User: The target is the DUF3572 domain-containing protein from Minwuia sp.

Target sequence: MRDERPTIMALNAVQHIAADEHLLSAFVQQAGVTPAEVRDRIMEPEFQAGVMDFIMGDEQLALDFCAAFGHPPESLKAVRRALPGAGTEYY

Starting antibody Fv: VH: QVQLQQSGPDVVRPGVSVKISCKGSGYTFTDYFMHWVKQSHAKSLEWIGVIFPGKGTTKYNQKFKGKAAITVDKSSSTAYLELARLTSEDSAIYYCASAYGQIALEYWGQGTSVTVSS VL: DIVLTQSPATLSVTPGDSVSLSCRASQTLAIFLHWYQQKSHESPRLLIKYASKLESGIPSRFSGSGSGTDFTLSINSVETEDFGMYFCQQNFLLPYTFGAGTKLELK

A model of the two together, with the target as the first chain:
Amino acid sequence: MRDERPTIMALNAVQHIAADEHLLSAFVQQAGVTPAEVRDRIMEPEFQAGVMDFIMGDEQLALDFCAAFGHPPESLKAVRRALPGAGTEYY
Amino acid sequence: QVQLQQSGPDVVRPGVSVKISCKGSGYTFTDYFMHWVKQSHAKSLEWIGVIFPGKGTTKYNQKFKGKAAITVDKSSSTAYLELARLTSEDSAIYYCASAYGQIALEYWGQGTSVTVSS
Amino acid sequence: DIVLTQSPATLSVTPGDSVSLSCRASQTLAIFLHWYQQKSHESPRLLIKYASKLESGIPSRFSGSGSGTDFTLSINSVETEDFGMYFCQQNFLLPYTFGAGTKLELK
């Protein structure tokens, strides 16, 4: 019905960082959240947007994520735009 | 209407190979992951592996490396599971299942029974 | 491998009862735990994804809750069509794994 692909990719990104202790630690530190918040806020679109920003802020991380979950790297910006706080130009 | 249609049951002797097919219809075959799942004993489910038909990349449960080979034919929208050097432990029902983005297994085939008879 | 422990193994109920099925993981899954129903002689059917999101076409009497290591599938007012096997499955880490299942049967 509605295209679920942006939501699915965002949840895959959360899964990717939550499954790797080093990525989780880096995200928690960068985003200023607690590990409990990562676990409790996974379904919140604003939180998902922050995870996508974290992933997209490191080229190798973005490529590793896309390879792990079968997503085209070129689709990342479109997914980010579908989430809150993207702005019209998305940087 | 999404459908995954699997090939019919096989009864084979130990030591041979079998190739199970799974034809997908009603969706864009190359956009979805195709998984294979073994059900031995009426309740026990085991994930065998997955292929992404768009890229042809595969991942396997280590338990099934050397036993299972997953392939696709994109032109016929068909995935295959080949099981090598069958033993009685391979007797089971084998399911294909499709999923977007390696998430929950959304659509399932009807299952293919493989019986290895001595 | 992540072990999923389902309890109870069998749950005998009368239609109209409300029940809860447990799935406990050997390590955190965050929310990446899914529930399937398998009726006799049928393929599994996806019920709940991401611990709590009801799959389209599934009756609202089904619900899921939990995160981390403890997950629950709830059926509010069991109907006769609900009898069968229920499996949890994780896709958090490879290899993906299933629980052994809970059989829901008529008392």

Expert: The structures here are computed rather than measured, so every effect on binding is a prediction.

User: Numbering sequentially along each chain, what happens with heavy A99G and light F92L?

Expert: Predicted affinity is essentially unchanged, and the starting design remains the baseline. Heavy position 99, in CDR-H3, makes no lasting contact as alanine or glycine. In CDR-L3, light Phe92 rests against the target's Ala18 and Ala19, while leucine meets Gln15 and Ala18. Heavy Ile103 gains target Leu11 and heavy Phe33 loses target Gly70, so contacts seem to be traded evenly.

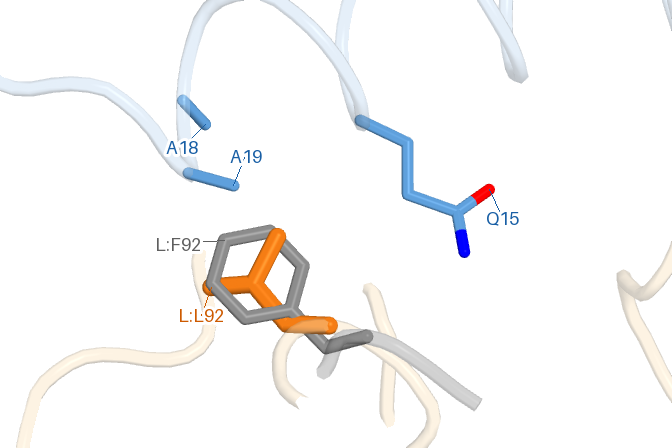
Light F92L beside target Gln15, Ala18 and Ala19, with the old side chain gray, the new one orange and the target's residues blue. Dashes in these pictures mark polar contacts in a single prediction; only those that persist from model to model count as bonds in the text.

User: What about heavy F52Y with heavy Y100F?

Expert: The modelled interface deteriorates. In the baseline, heavy Phe52 of CDR-H2 grazes target Gly70, and heavy Tyr100 of CDR-H3 lies against target Arg5 and Ile8. One ring gains a hydroxyl and the other loses one, but the variant cannot be placed reliably, so the cause stays unclear.

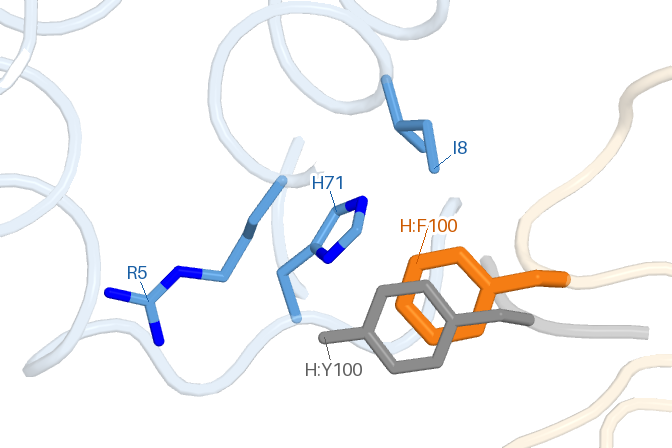
Heavy Y100F with target Arg5, Ile8 and His71.

User: And heavy F52T with heavy G101W?

Expert: Predicted affinity decreases sharply, and no dependable binding arrangement emerges. Heavy Gly101 normally hydrogen-bonds through its backbone to target Asn12. A loop that close to the helix may have no room for tryptophan, though losing the ring at heavy 52 could also contribute.

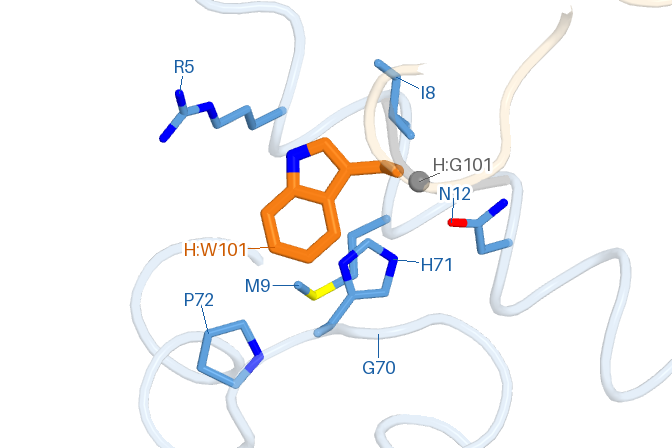
Heavy G101W laid onto the baseline's pose, among target residues including Ile8, Met9, Asn12 and His71.

User: What does light F92L do alone?

Expert: It leaves predicted affinity about where it was. Leucine covers target Ala18 and Ala19 as phenylalanine does, suggesting that these small nonpolar residues need no aromatic partner. Heavy Phe33 loses target Gly70 and light Lys49 loses its salt bridge to target Glu4, at no evident cost. The baseline stands.

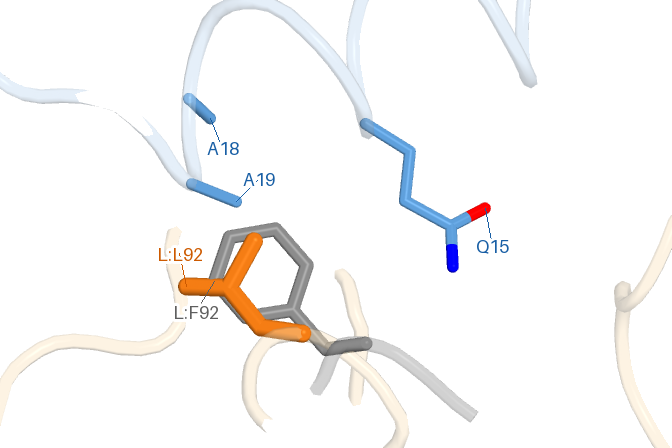
Light F92L next to target Gln15, Ala18 and Ala19.

User: How does light I31D fare?

Expert: The modelled interface deteriorates severely. Light Ile31, in CDR-L1, nestles against the target's Ile42 and Met43, whereas the aspartate variant has no trustworthy placement. The likely problem is putting a charge, which is costly to strip of water, against two greasy side chains.

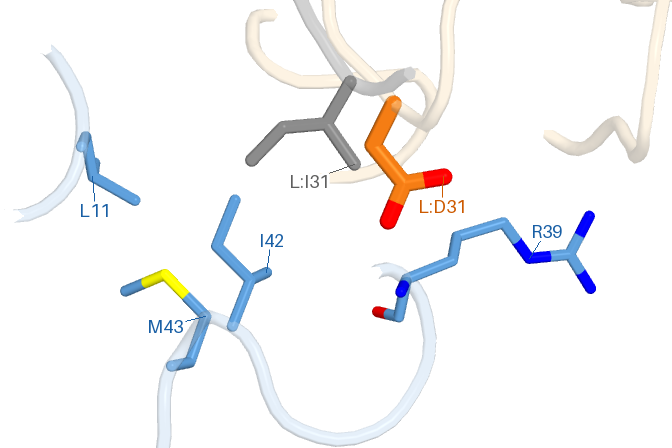
Light I31D with target Leu11, Arg39, Ile42 and Met43.

User: Next, heavy Y100L and heavy Q102W?

Expert: There is a large decrease in predicted affinity. The pair removes the ring lying on target Arg5 and Ile8, along with the heavy Gln102 side chain that hydrogen-bonds to the backbone of target Ala68. The new complex is too uncertain to read, so lost contacts and added bulk cannot be told apart.

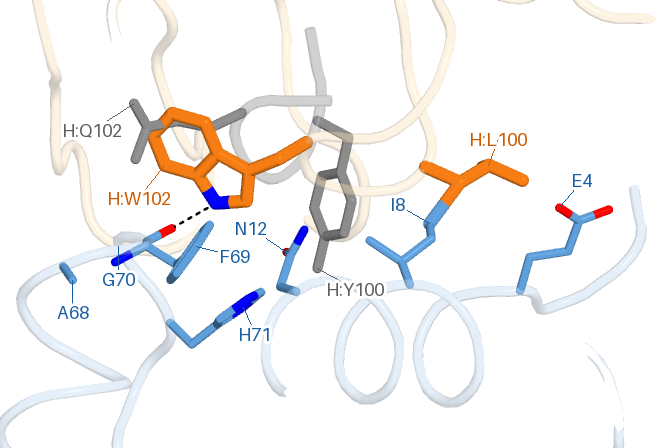
Heavy Y100L and Q102W amid target residues including Ile8, Asn12, Ala68 and Phe69.

User: What if those positions take heavy Y100K and heavy Q102G?

Expert: Predicted affinity decreases, again without a reliable model of the complex. Lysine would bring a positive charge near target Arg5, and glycine cannot reproduce the glutamine's bond to target Ala68. Either could matter, and this round does not separate them.

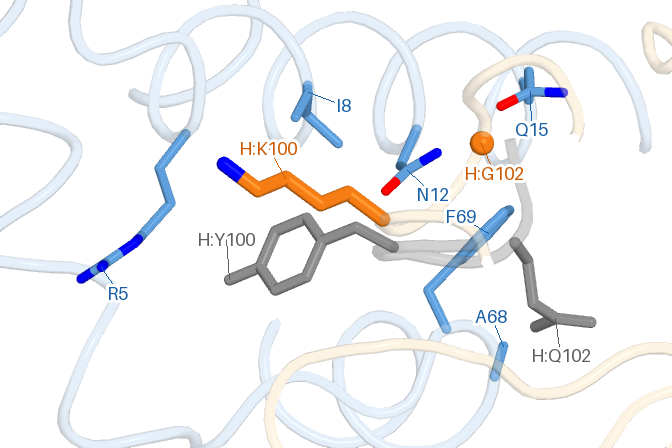
Heavy Y100K and Q102G near target Arg5, Ile8, Ala68 and Phe69.

User: What comes of heavy F33Y?

Expert: The modelled interface deteriorates. Heavy Phe33, in CDR-H1, sits against target Phe69 and Gly70, where a helix gives way to a loop. With tyrosine the binding arrangement becomes uncertain. Perhaps the added hydroxyl lacks room or a hydrogen-bonding partner there.

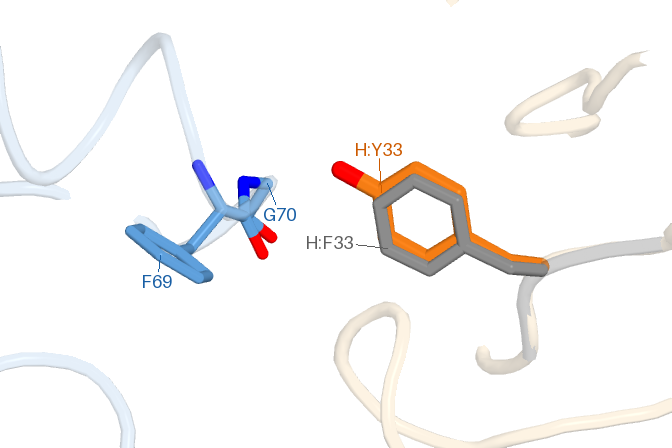
Heavy F33Y laid onto the baseline's pose, by target Phe69 and Gly70.

User: And light Y50H?

Expert: Predicted affinity holds roughly steady, so the baseline stays. Light Tyr50, in CDR-L2, leans on target Leu11, which the smaller, more polar histidine only brushes. Light Phe32 also loses touch with that leucine. Close cover of target Leu11 therefore appears dispensable in this design.

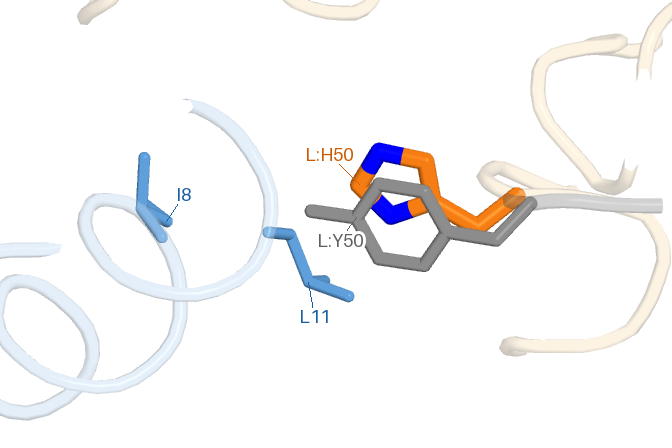
Light Y50H beside target Ile8 and Leu11.

User: What about heavy F33L together with heavy Q102G?

Expert: The modelled interface is comparable to the baseline, and neither swap is kept. Heavy Leu33 only skims target Phe69, where phenylalanine covered both it and Gly70, and heavy Gly102 gives up the bond to target Ala68. That edge seems able to lose some contact. It also makes Y100K the likelier culprit in the earlier pairing with Q102G.

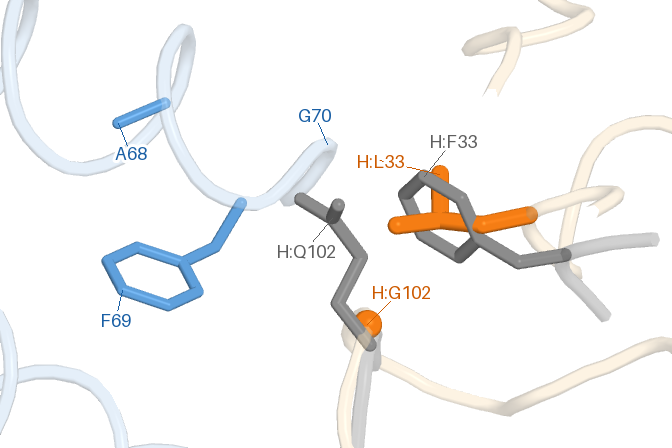
Heavy F33L and Q102G with target Ala68, Phe69 and Gly70.

User: What do light A30W and light E55Q do?

Expert: Predicted affinity increases greatly, and both swaps enter the baseline. Light Ala30, in CDR-L1, hardly reaches target Ile42, but tryptophan spreads across the target's Ala18, Leu24, Val38 and Arg39. Its broad ring suits those nonpolar side chains and the long stem of the arginine. Light Phe32 also moves from target Leu11 to Ile42.

Light position 55, in CDR-L2, makes no persistent contact before or after. The tryptophan is thus the more plausible source of the gain, though neither swap is tested alone and removing a negative charge might help.

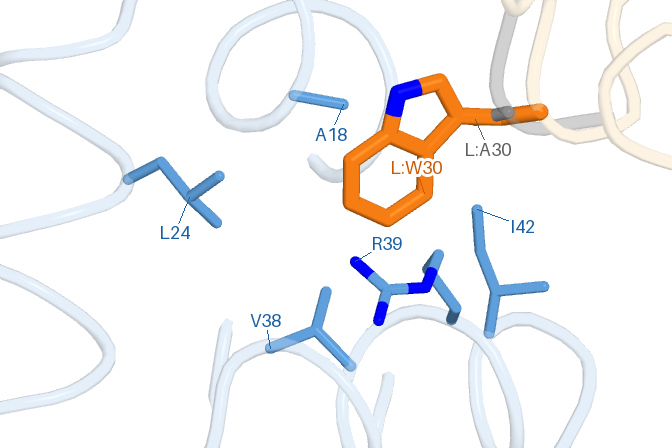
Light A30W among target Ala18, Leu24, Val38, Arg39 and Ile42.

User: On that baseline, how does light F92I turn out?

Expert: The modelled interface deteriorates. Isoleucine keeps target Ala18 but lets go of Ala19, and the antibody shifts. Some contacts appear, including light Leu93 with target Ala19, but heavy Asp31 loses a salt bridge to target Arg5, heavy Phe33 leaves target Gly70, and heavy Tyr100 leaves target His71. Since leucine was tolerated here, isoleucine's branching next to the backbone may be at fault, although the baselines differ.

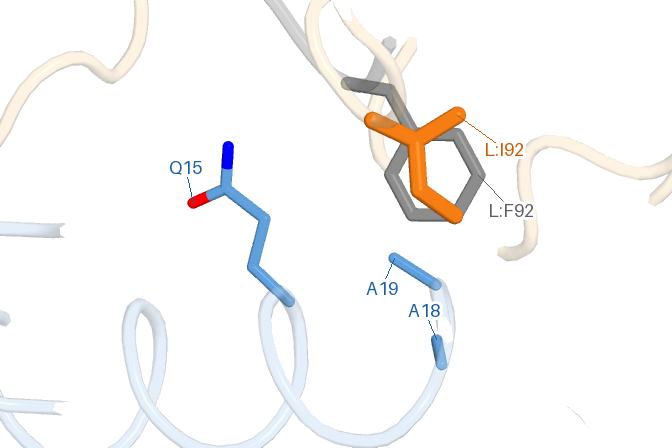
Light F92I against target Gln15, Ala18 and Ala19.

User: What is the effect of heavy A104Y?

Expert: Predicted affinity increases, and the swap joins the baseline. Heavy Ala104, in CDR-H3, has no regular contact, and tyrosine only just reaches target Glu4 and Ile8. More changes elsewhere: heavy Lys59 and Gln102 gain hydrogen bonds to the backbone of target Ala68, and light Asn91 gains one to target Gln15. Meanwhile heavy Phe33 loses target Phe69, and heavy Gly101 loses its bond to target Asn12. The tyrosine may act indirectly, by changing how the loop sits.

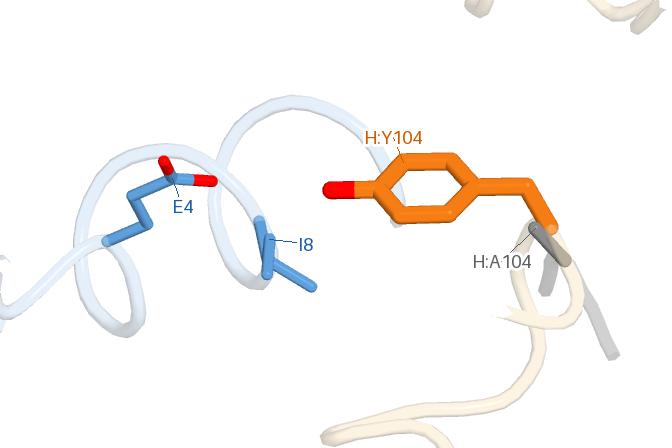
Heavy A104Y near target Glu4 and Ile8.

User: How about heavy Y32R with light Y50F?

Expert: This pair decreases predicted affinity. Heavy position 32, in CDR-H1, engages the target with neither residue, and light Phe50 meets target Leu11 as tyrosine did. Further away, light Phe92 loses its backbone hydrogen bond and its packing with target Gln15, while heavy Phe33 regains target Phe69. The weaker hold on Gln15 may matter, but the local contacts do not show which swap causes it.

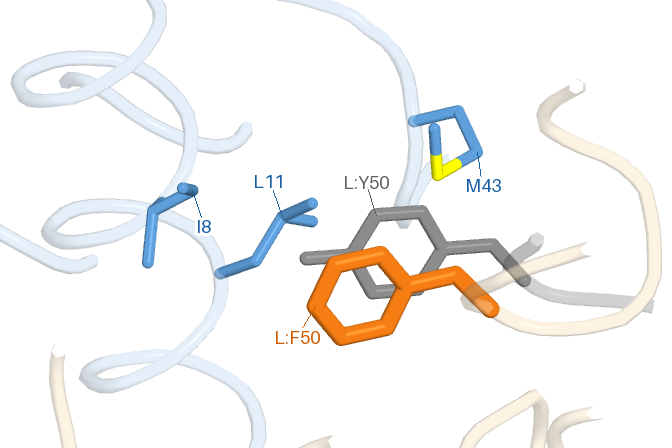
Light Y50F with target Ile8, Leu11 and Met43.

User: And light F32I?

Expert: The modelled interface deteriorates substantially. Isoleucine still touches target Gln15 from CDR-L1, but the antibody repositions. Light Trp30 trades target Arg39 for Val14, light Ile31 trades target Met43 for Arg39, and heavy Ile103 loses target Ile8, although heavy Gly101 recovers its bond to target Asn12. The flat ring probably acts as a spacer that keeps its neighbours in place.

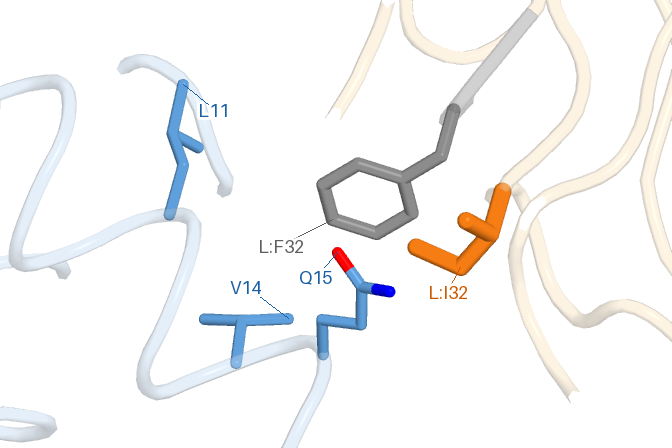
Light F32I beside target Leu11, Val14 and Gln15.

User: What happens with heavy Y100D?

Expert: Predicted affinity decreases steeply. Aspartate forms a salt bridge with target Arg5, replacing the tyrosine's packing against Arg5 and Ile8. However, heavy Asp31 loses its own bridge to that arginine, so the charge pair is merely relocated. Light Lys53 also loses target Met43 and light Asn91 loses a bond to target Gln15, while heavy Phe33 picks up target Phe69. A short acid seems a poor substitute for the broad ring.

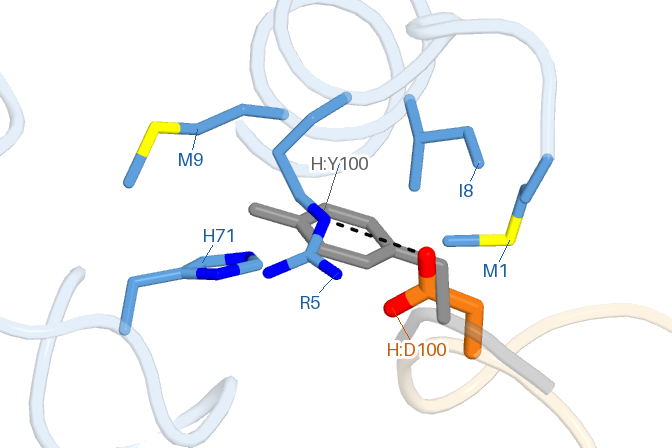
Heavy Y100D with target residues including Arg5, Ile8 and His71.

User: And heavy A99G combined with heavy Y100D?

Expert: Here too the modelled interface deteriorates heavily. Heavy Gly99 stays out of contact, as alanine does. Heavy Asp100 bridges to target Arg5 and now touches Ile8 as well, yet heavy Asp31 still loses its salt bridge and light Asn91 its bond to target Gln15. Simply reaching Ile8 is apparently not enough, and any flexibility from glycine does not compensate.

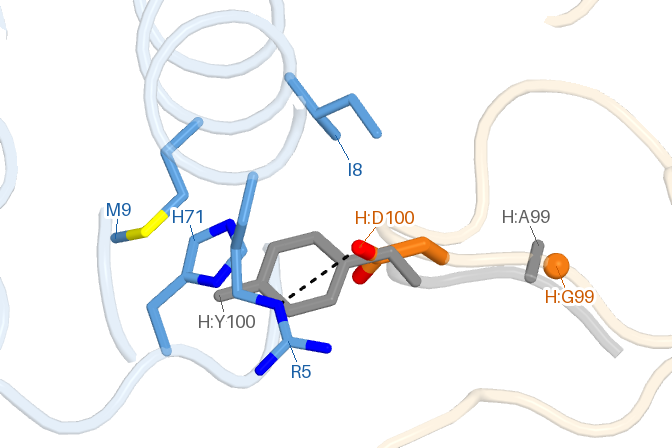
Heavy Y100D and A99G near target Arg5, Ile8, Met9 and His71.

User: Which design comes out best overall?

Expert: It is the baseline carrying light A30W, light E55Q and heavy A104Y. Its predicted affinity is far higher than the starting design's, and its interface is modelled with confidence.

Final sequence: VH: QVQLQQSGPDVVRPGVSVKISCKGSGYTFTDYFMHWVKQSHAKSLEWIGVIFPGKGTTKYNQKFKGKAAITVDKSSSTAYLELARLTSEDSAIYYCASAYGQIYLEYWGQGTSVTVSS VL: DIVLTQSPATLSVTPGDSVSLSCRASQTLWIFLHWYQQKSHESPRLLIKYASKLQSGIPSRFSGSGSGTDFTLSINSVETEDFGMYFCQQNFLLPYTFGAGTKLELK

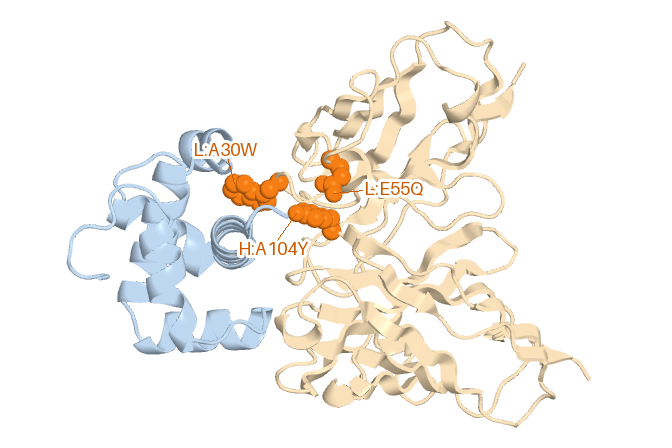
The whole final complex, with the target pale blue, the binder pale orange and the side chains that differ from the start as orange spheres.

User: So what does this target want from a binder?

Expert: The predictions favor a nonpolar, shape-matched CDR-L1: a large aromatic at light 30 over target Ala18, Leu24, Val38 and Arg39, a hydrophobic side chain at light 31 against target Ile42 and Met43, and a phenylalanine ring at light 32 beside target Gln15. Light Asn91 and Phe92 hold that glutamine through hydrogen bonds, with Phe92 also covering target Ala18 and Ala19.

On the heavy chain, they favor Tyr100 against target Arg5 and Ile8, with Asp31 supplying the salt bridge and Ile103 adding packing. Every variant replacing Tyr100 fares worse, though only aspartate is tested alone. Tyrosine is preferred to alanine at heavy 104, and heavy Lys59 and Gln102 provide hydrogen-bond donors for the backbone of target Ala68. On the starting design, there is leeway for histidine at light 50, leucine at light 92, and heavy Leu33 paired with Gly102.

The swaps to avoid, going by the models, are aspartate at light 31 or heavy 100, isoleucine at light 32 or 92, tyrosine at heavy 33 and, less certainly, bulk at heavy 101 or 102.